The target is an oxidoreductase of the short chain dehydrogenase/reductase family from Ancylostomatidae.

Target sequence: MSNIAGKRVLITGASSGIGLSLAEQLANAGHQVTITVRDAEKAESTKAALAEKQVSVDVVHIDFSIWSSVLAGVDEIIQNKM

Starting binder: SLWEIVRALEAAMRENNGKRGILVLMKGNPPLAMRVVFDPERDVYVVRITRLDSGEVREVEIPADDDPRVIASRLLRLLEENQ

Structure prediction before any mutation:
Amino acid sequence: MSNIAGKRVLITGASSGIGLSLAEQLANAGHQVTITVRDAEKAESTKAALAEKQVSVDVVHIDFSIWSSVLAGVDEIIQNKM
Amino acid sequence: SLWEIVRALEAAMRENNGKRGILVLMKGNPPLAMRVVFDPERDVYVVRITRLDSGEVREVEIPADDDPRVIASRLLRLLEENQ
């Protein structure tokens, strides 16, 4: 029996393999998943791979050397009523 | 507590991206942080789970596996076990 569905999950710092698989499994379990990616090219390929599987996640592009990018991502999540 | 999560995220992002680490924040009851770091000397992933309301920490090691889905399934199970 799964735990309570609909929990919000943020995944960051992931290598593409494990992080992507975890996001897919969490989304399939009913959680609301946001992934951070380090560059725009990785964001696009990640979105495409998940969309092909009909897995819906939010993707936030975070420049790996800029802390303000991380804070902007958190603000965006709060602004979207979370 | 939100600022604790932001600070943990900032610290993880400041680490050299030559380290293959994963940080997971789950806003559940309790809210959890899970940090996964590969230890190449022992060929394991070291998983640290922190309950953000109490600060309680649990550490588990997962043997490395070539299939990332195997590792991800174990991580999911750890998150669920701590909810």
């Amino acid at each position: 029996m799964s735990n309570i569905a609909g929990k919000r999950v943020l995944i960051t710092g992931a290598s593409s393999g494990i992080g992507l698989s975890l996001a897919e499994q969490l989304a399939n379990a009913g959680h609301q998943v946001t992934i951070t990616v380090r560059d725009a090219e990785k964001a696009e390929s990640t979105k495409a791979a998940l969309a092909e599987k009909q897995v819906s996640v939010d993707v936030v592009h975070i420049d790996f050397s800029i802390w303000s990018s991380v804070l902007a991502g958190v603000d965006e999540i709060i602004q979207n009523k979370m | 507590s939100l600022w604790e999560i932001v600070r943990a995220l900032e610290a993880a992002m400041r680490e050299n991206n030559g380290k293959r680490g994963i940080l997971v924040l789950m806003k559940g009851n309790p809210p959890l942080a899970m940090r996964v770091v590969f230890d190449p000397e022992r060929d394991v992933y070291v998983v640290r789970i922190t309950r953000l309301d109490s600060g309680e920490v649990r550490e588990v090691e997962i043997p490395a596996d070539d299939d990332p889905r195997v590792i991800a399934s174990r991580l999911l199970r750890l998150l669920e076990e701590n909810q």

Every structure here is a computed model of the binder with its target, and every outcome is a prediction from those models rather than a measurement.

## Variant 1: leucine 76 to phenylalanine

Binder Leu76 sits on the helix and rests against target Leu26. Changing it to phenylalanine has no appreciable effect on predicted binding, so the starting design remains the incumbent, the design to beat. The ring reaches target Leu26, Gln25 and Ala29, but a hydrogen bond between binder Arg69 and target Gln25 disappears. The gain and loss may cancel.

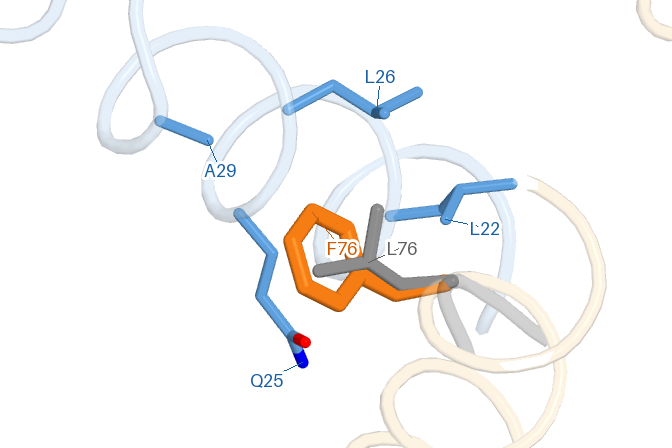
Leucine 76 to phenylalanine, with the old side chain in gray, the new one in orange, and target Leu22, Gln25, Leu26 and Ala29 in blue. Throughout, dashed lines are the polar contacts of just the one model drawn; some don't hold up in repeat predictions, and the text doesn't count them.

## Variant 2: methionine 13 to leucine

Binder Met13, in a loop, only grazes target Phe64 and Val70. Our calculations indicate that leucine here is neutral toward complex formation, and the incumbent stays. Leucine settles more firmly against Phe64, but exchanging one hydrophobic side chain for another apparently adds little.

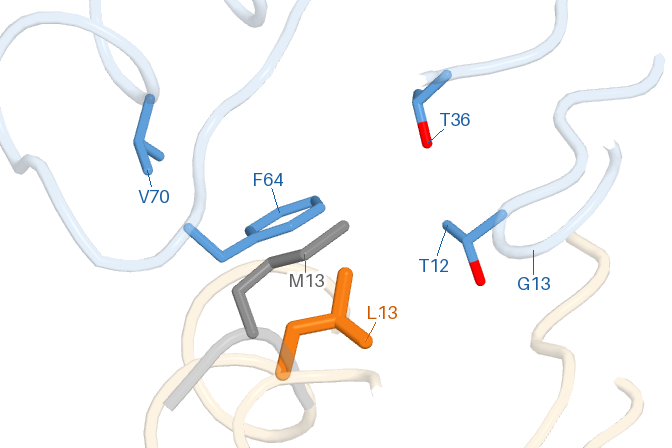
Methionine 13 to leucine, with target Thr12, Gly13, Thr36, Phe64 and Val70.

## Variant 3: serine 73 to methionine

Binder Ser73, on the helix, hydrogen bonds to target Gln25. If it becomes methionine, binding is likely to be comparable, so serine is kept. Methionine gives up the bond and just brushes Gln25. That bond is probably worth little, as is common when water can serve as an alternative partner.

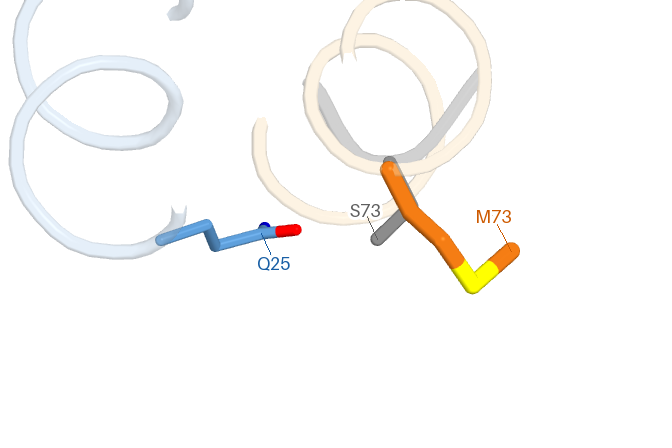
Serine 73 to methionine, beside target Gln25.

## Variant 4: lysine 27 to aspartate

Binder Lys27, just past the first strand, makes a backbone-to-backbone hydrogen bond with target Arg8 and lies against it, bringing two positive charges together. Carrying aspartate instead, the design probably binds no differently from the incumbent, which stands. The backbone bond survives, a salt bridge replaces the repulsion, and binder Met26 picks up target His31. This looks attractive, but exposed charges are well screened by water, which may explain the lack of benefit.

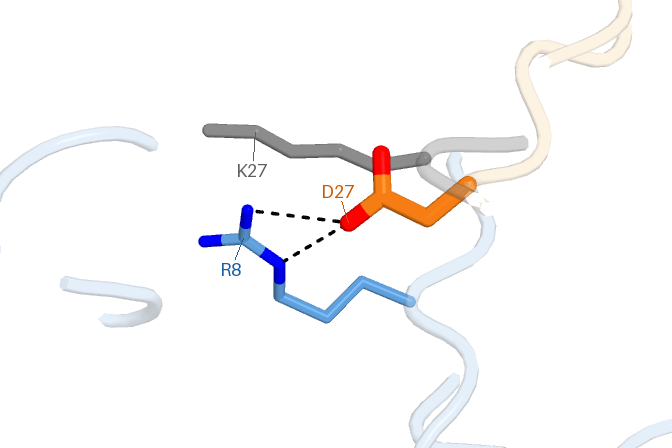
Lysine 27 to aspartate, beside target Arg8.

## Variant 5: glutamate 10 to arginine

Binder Glu10, in a loop, leans on target Trp67. Substituting arginine leaves predicted binding essentially unchanged, and glutamate stays. Arginine leans on the same ring, so the contact seems indifferent to the sign of the charge.

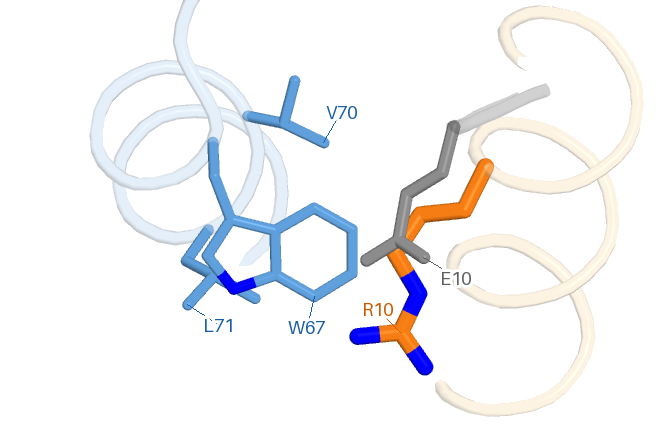
Glutamate 10 to arginine, with target Trp67, Val70 and Leu71.

## Variant 6: alanine 8 to proline

Binder Ala8 lies in the N-terminal loop and has no consistent contact with the target. Our calculations indicate that proline here favors complex formation, and this variant becomes the incumbent. Proline has no consistent contact either, so the contacts don't explain the gain. One possibility is that its ring restricts the backbone and helps hold the loop in a useful shape.

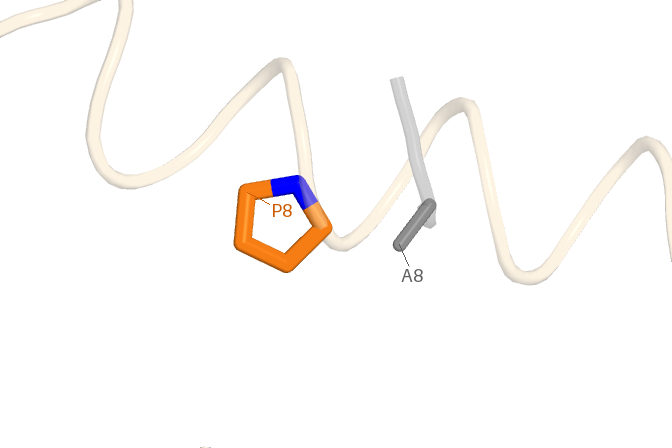
Alanine 8 to proline, with no target residue near enough to be drawn.

## Variant 7: asparagine 16 to arginine

Binder Asn16 is another loop residue without a lasting target contact. If it is changed to arginine, binding is likely to be better, and the new incumbent carries both Pro8 and Arg16.

Arginine finds no lasting partner itself, but the binder's N-terminal segment shifts. Its Leu2 leaves target Val74 and Ile78 for Met82, its Ile5 gains target Ile77 and Met82, and its Val6 comes off target Trp67. The benefit may come from this new seating on the hydrophobic surface, though it is unclear how the substitution brings that about.

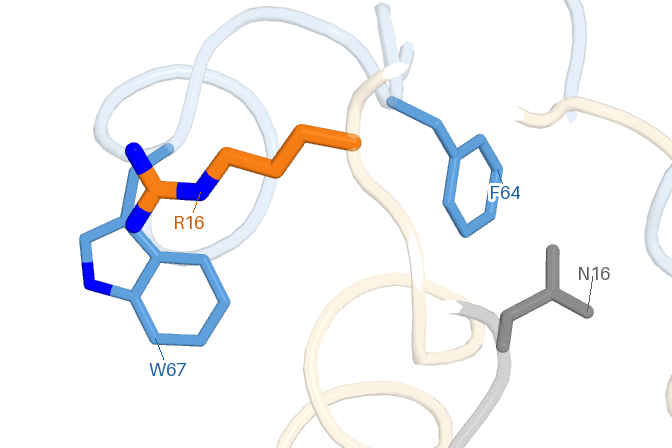
Asparagine 16 to arginine, with the old binder laid onto the new pose and target Phe64 and Trp67 drawn.

## Variant 8: lysine 27 to asparagine

In the incumbent, binder Lys27 keeps its backbone bond with target Arg8, lies against Arg8 and Met82, and hydrogen bonds to the Met82 backbone. With asparagine there, the design is probably no stronger or weaker a binder, so lysine stays. Asparagine preserves the hydrogen bonds and the Met82 contact, giving up only the packing against Arg8, which appears dispensable.

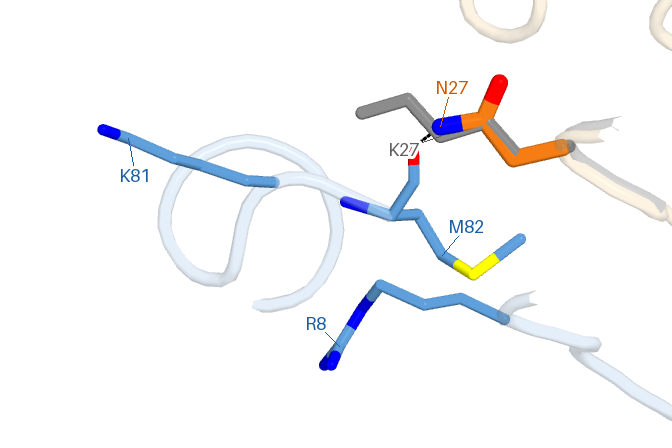
Lysine 27 to asparagine, with target Arg8, Lys81 and Met82.

## Variant 9: lysine 27 to tyrosine

This substitution starts from the same binder Lys27, nestled against target Arg8 and Met82. Tyrosine makes no real difference to modelled binding and is not carried forward. It touches both residues but drops the hydrogen bond to Met82, while binder Leu2 and Ile5 lose Met82 too. Lysine, aspartate, asparagine and tyrosine all keep the backbone bond with Arg8, suggesting that the main chain matters more here than the side chain.

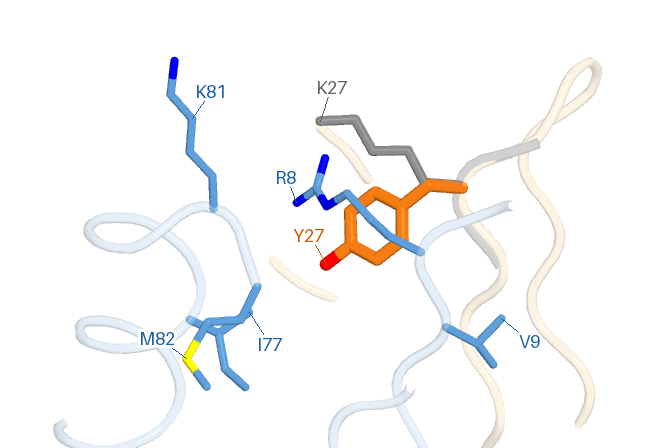
Lysine 27 to tyrosine, with target Arg8, Val9, Ile77, Lys81 and Met82.

## Variant 10: arginine 69 to glutamine

Binder Arg69, on the helix, hydrogen bonds through its backbone to target Gln25. Our calculations indicate that glutamine neither favors nor disfavors the complex, and the incumbent holds. The bond persists, as one might expect when it uses the main chain. Binder Ser73 adds a backbone hydrogen bond to Gln25, with no evident payoff.

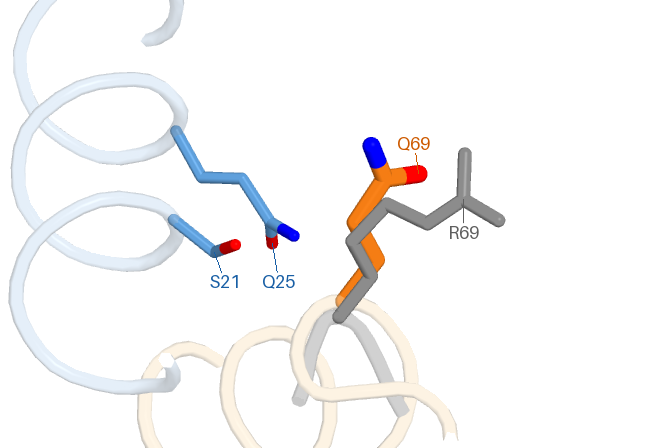
Arginine 69 to glutamine, with target Ser21 and Gln25.

## Variant 11: leucine 9 to alanine

Binder Leu9, in the N-terminal loop, fits against target Phe64 and Val74. If it is cut back to alanine, binding is likely to be far poorer, so leucine is retained.

Alanine hardly reaches Phe64 and misses Val74. The neighbors suffer too: binder Ile5 loses target Val74 and Met82, and binder Pro8 loses target Trp67. New contacts from binder Leu2, Val6 and Val24 to target Ile78, Val74 and Ile11, respectively, don't compensate. Leu9 probably anchors the segment by filling hydrophobic space that a methyl group leaves empty.

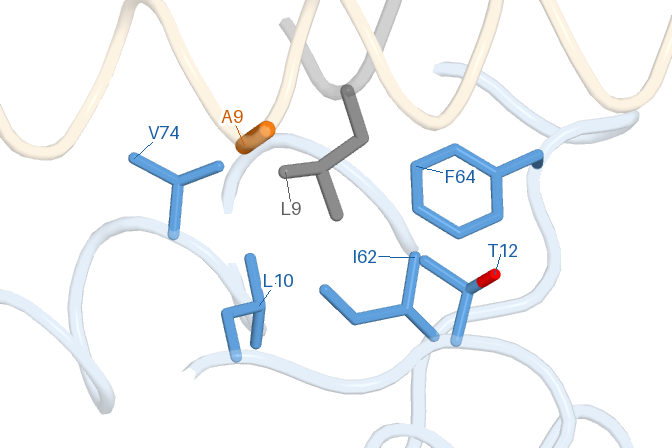
Leucine 9 to alanine, with target Leu10, Thr12, Ile62, Phe64 and Val74.

## Variant 12: arginine 16 to glutamate

Binder Arg16 has no regular partner on the target. Carrying glutamate, the design probably binds about as well as the incumbent, and arginine stays. Glutamate touches target Phe64 and Ser65 and hydrogen bonds to the Ser65 backbone, but also approaches the negative charge of target Asp63. These effects may offset each other. Since either charge serves, arginine's earlier advantage over asparagine is unlikely to rest on positive charge alone.

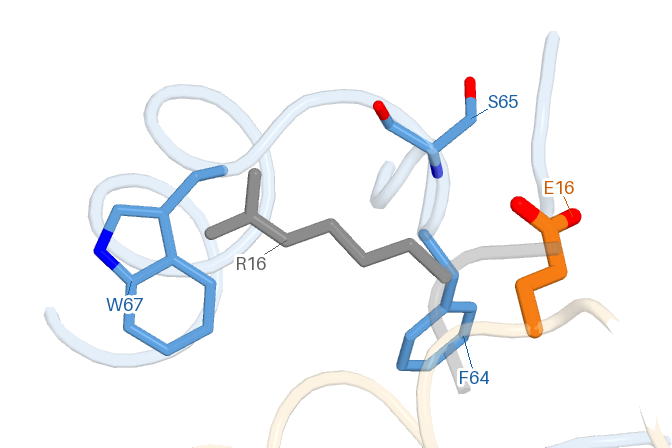
Arginine 16 to glutamate, with target Phe64, Ser65 and Trp67.

## Variant 13: proline 68 to glycine

Binder Pro68, on the helix, sits against target Gly17 and Ile18. Replacing it with glycine has little effect on predicted binding, and the incumbent is unchanged. Glycine only skims target Ile18 and Ser21, and binder Ile5 loses target Met82. The loss may be tolerable because binder Ile22, Tyr45 and Ile71 also cover Ile18.

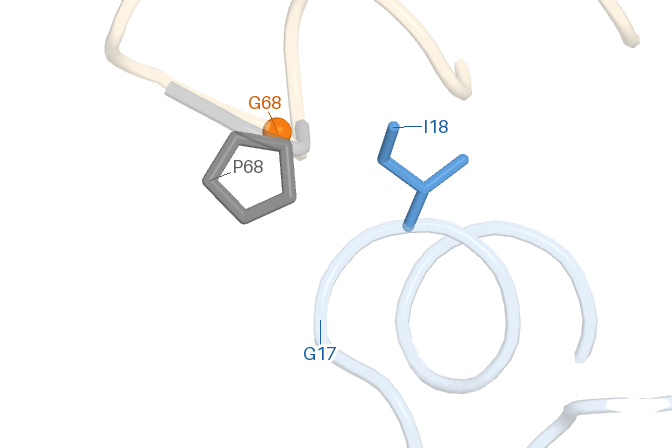
Proline 68 to glycine, with target Gly17 and Ile18.

## Variant 14: alanine 72 to phenylalanine

Binder Ala72 lies where the binder's helix meets target Ser21 and Leu22. Our calculations indicate that phenylalanine here disfavors complex formation, so alanine is kept.

The ring contacts target Ser21 and Gln25, no longer Leu22. Binder Pro68 comes away from target Gly17 and Ile18, and binder Arg69 loses its bond to Gln25, although binder Leu76 gains target Leu22 and binder Val24 gains target Ile11. The ring is probably too bulky and nudges the helix out of place.

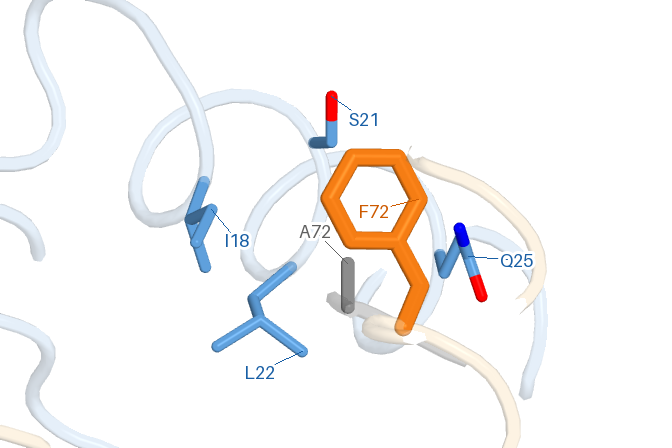
Alanine 72 to phenylalanine, with target Ile18, Ser21, Leu22 and Gln25.

## Variant 15: methionine 13 to isoleucine

In the incumbent, binder Met13 rests on target Phe64. If isoleucine takes its place, binding is likely to be similar, and methionine stays. Isoleucine holds no regular target contact, binder Arg16 now touches target Ser65, and binder Ile5 loses target Met82. Together with the leucine result, this suggests that position 13 contributes little through Phe64.

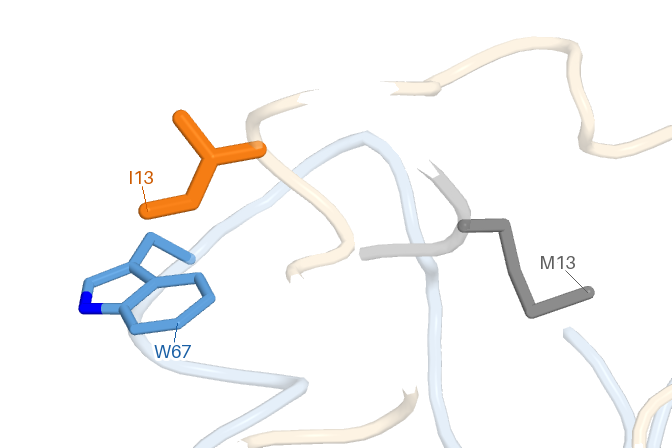
Methionine 13 to isoleucine, with the old binder laid onto the new pose and target Trp67 drawn.

## Variant 16: proline 8 to phenylalanine

Binder Pro8, which had no consistent contact when introduced, lies against target Trp67 and Leu71 in the incumbent. Carrying phenylalanine, the design is probably a far weaker binder, so proline is retained.

The ring ends up on target Leu10 and Thr12, and the segment rearranges. Binder Ala12 moves from target Trp67 to Phe64, binder Met13 gains target Trp67, binder Leu2 trades target Met82 for Ile78, and binder Ile5 loses target Ile78. With proline also ahead of alanine, the likely lesson is that this position benefits from a compact, rigid residue.

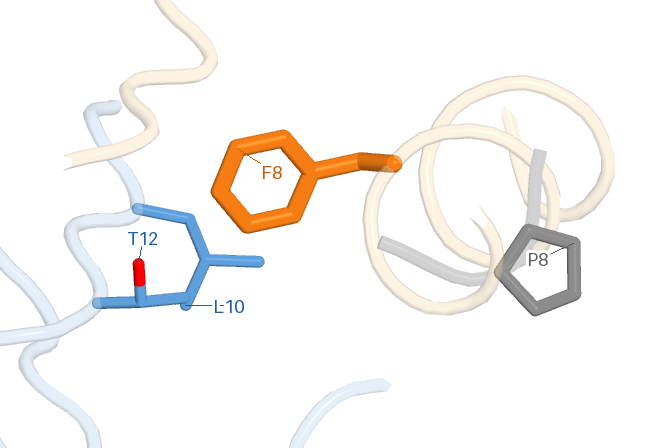
Proline 8 to phenylalanine, with the old binder laid onto the new pose and target Leu10 and Thr12 drawn.

## The resulting design

The best design is variant 7, combining alanine 8 to proline with asparagine 16 to arginine. It is predicted to bind far better than the starting design, and its interface is modelled with confidence.

Final binder: SLWEIVRPLEAAMRERNGKRGILVLMKGNPPLAMRVVFDPERDVYVVRITRLDSGEVREVEIPADDDPRVIASRLLRLLEENQ

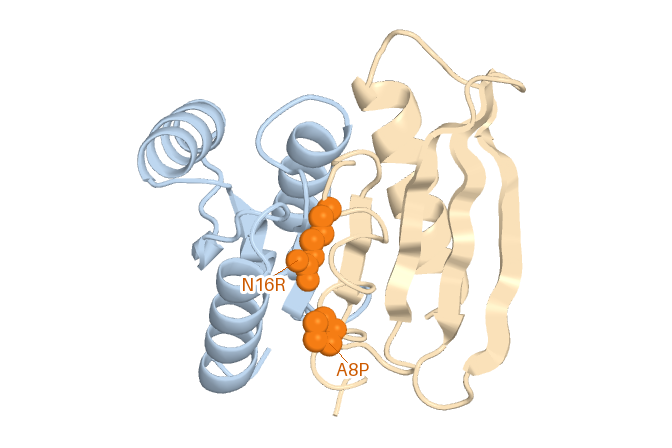
The whole final complex, with the target in pale blue, the binder in pale orange, and the side chains that differ from the start as orange spheres.

## What this target wants from a binder

The predictions favor hydrophobic coverage of target Phe64, Trp67, Leu71, Val74, Ile77, Ile78 and Met82 by the binder's N-terminal segment. That means a substantial nonpolar side chain such as leucine at binder position 9 and proline at 8, supported by Ile5. At 16, arginine is preferred to asparagine, and glutamate does about as well as arginine.

They also favor keeping the strand pairing, in which the backbones of binder Leu23, Leu25 and Lys27 bond to target Thr12, Leu10 and Arg8. On the binder's helix, a small residue at 72 suits target Ser21 and Leu22, while hydrophobic residues at 71, 75 and 76 cover target Ile18, Leu22 and Leu26. Of these three, only 76 is varied here.

Binder positions 10, 13, 27, 68, 69, 73 and 76 tolerate the substitutions tried, and an added salt bridge or hydrogen bond brings no clear predicted gain. What the predictions argue against is shrinking Leu9 or putting a bulky aromatic ring at position 8 or 72.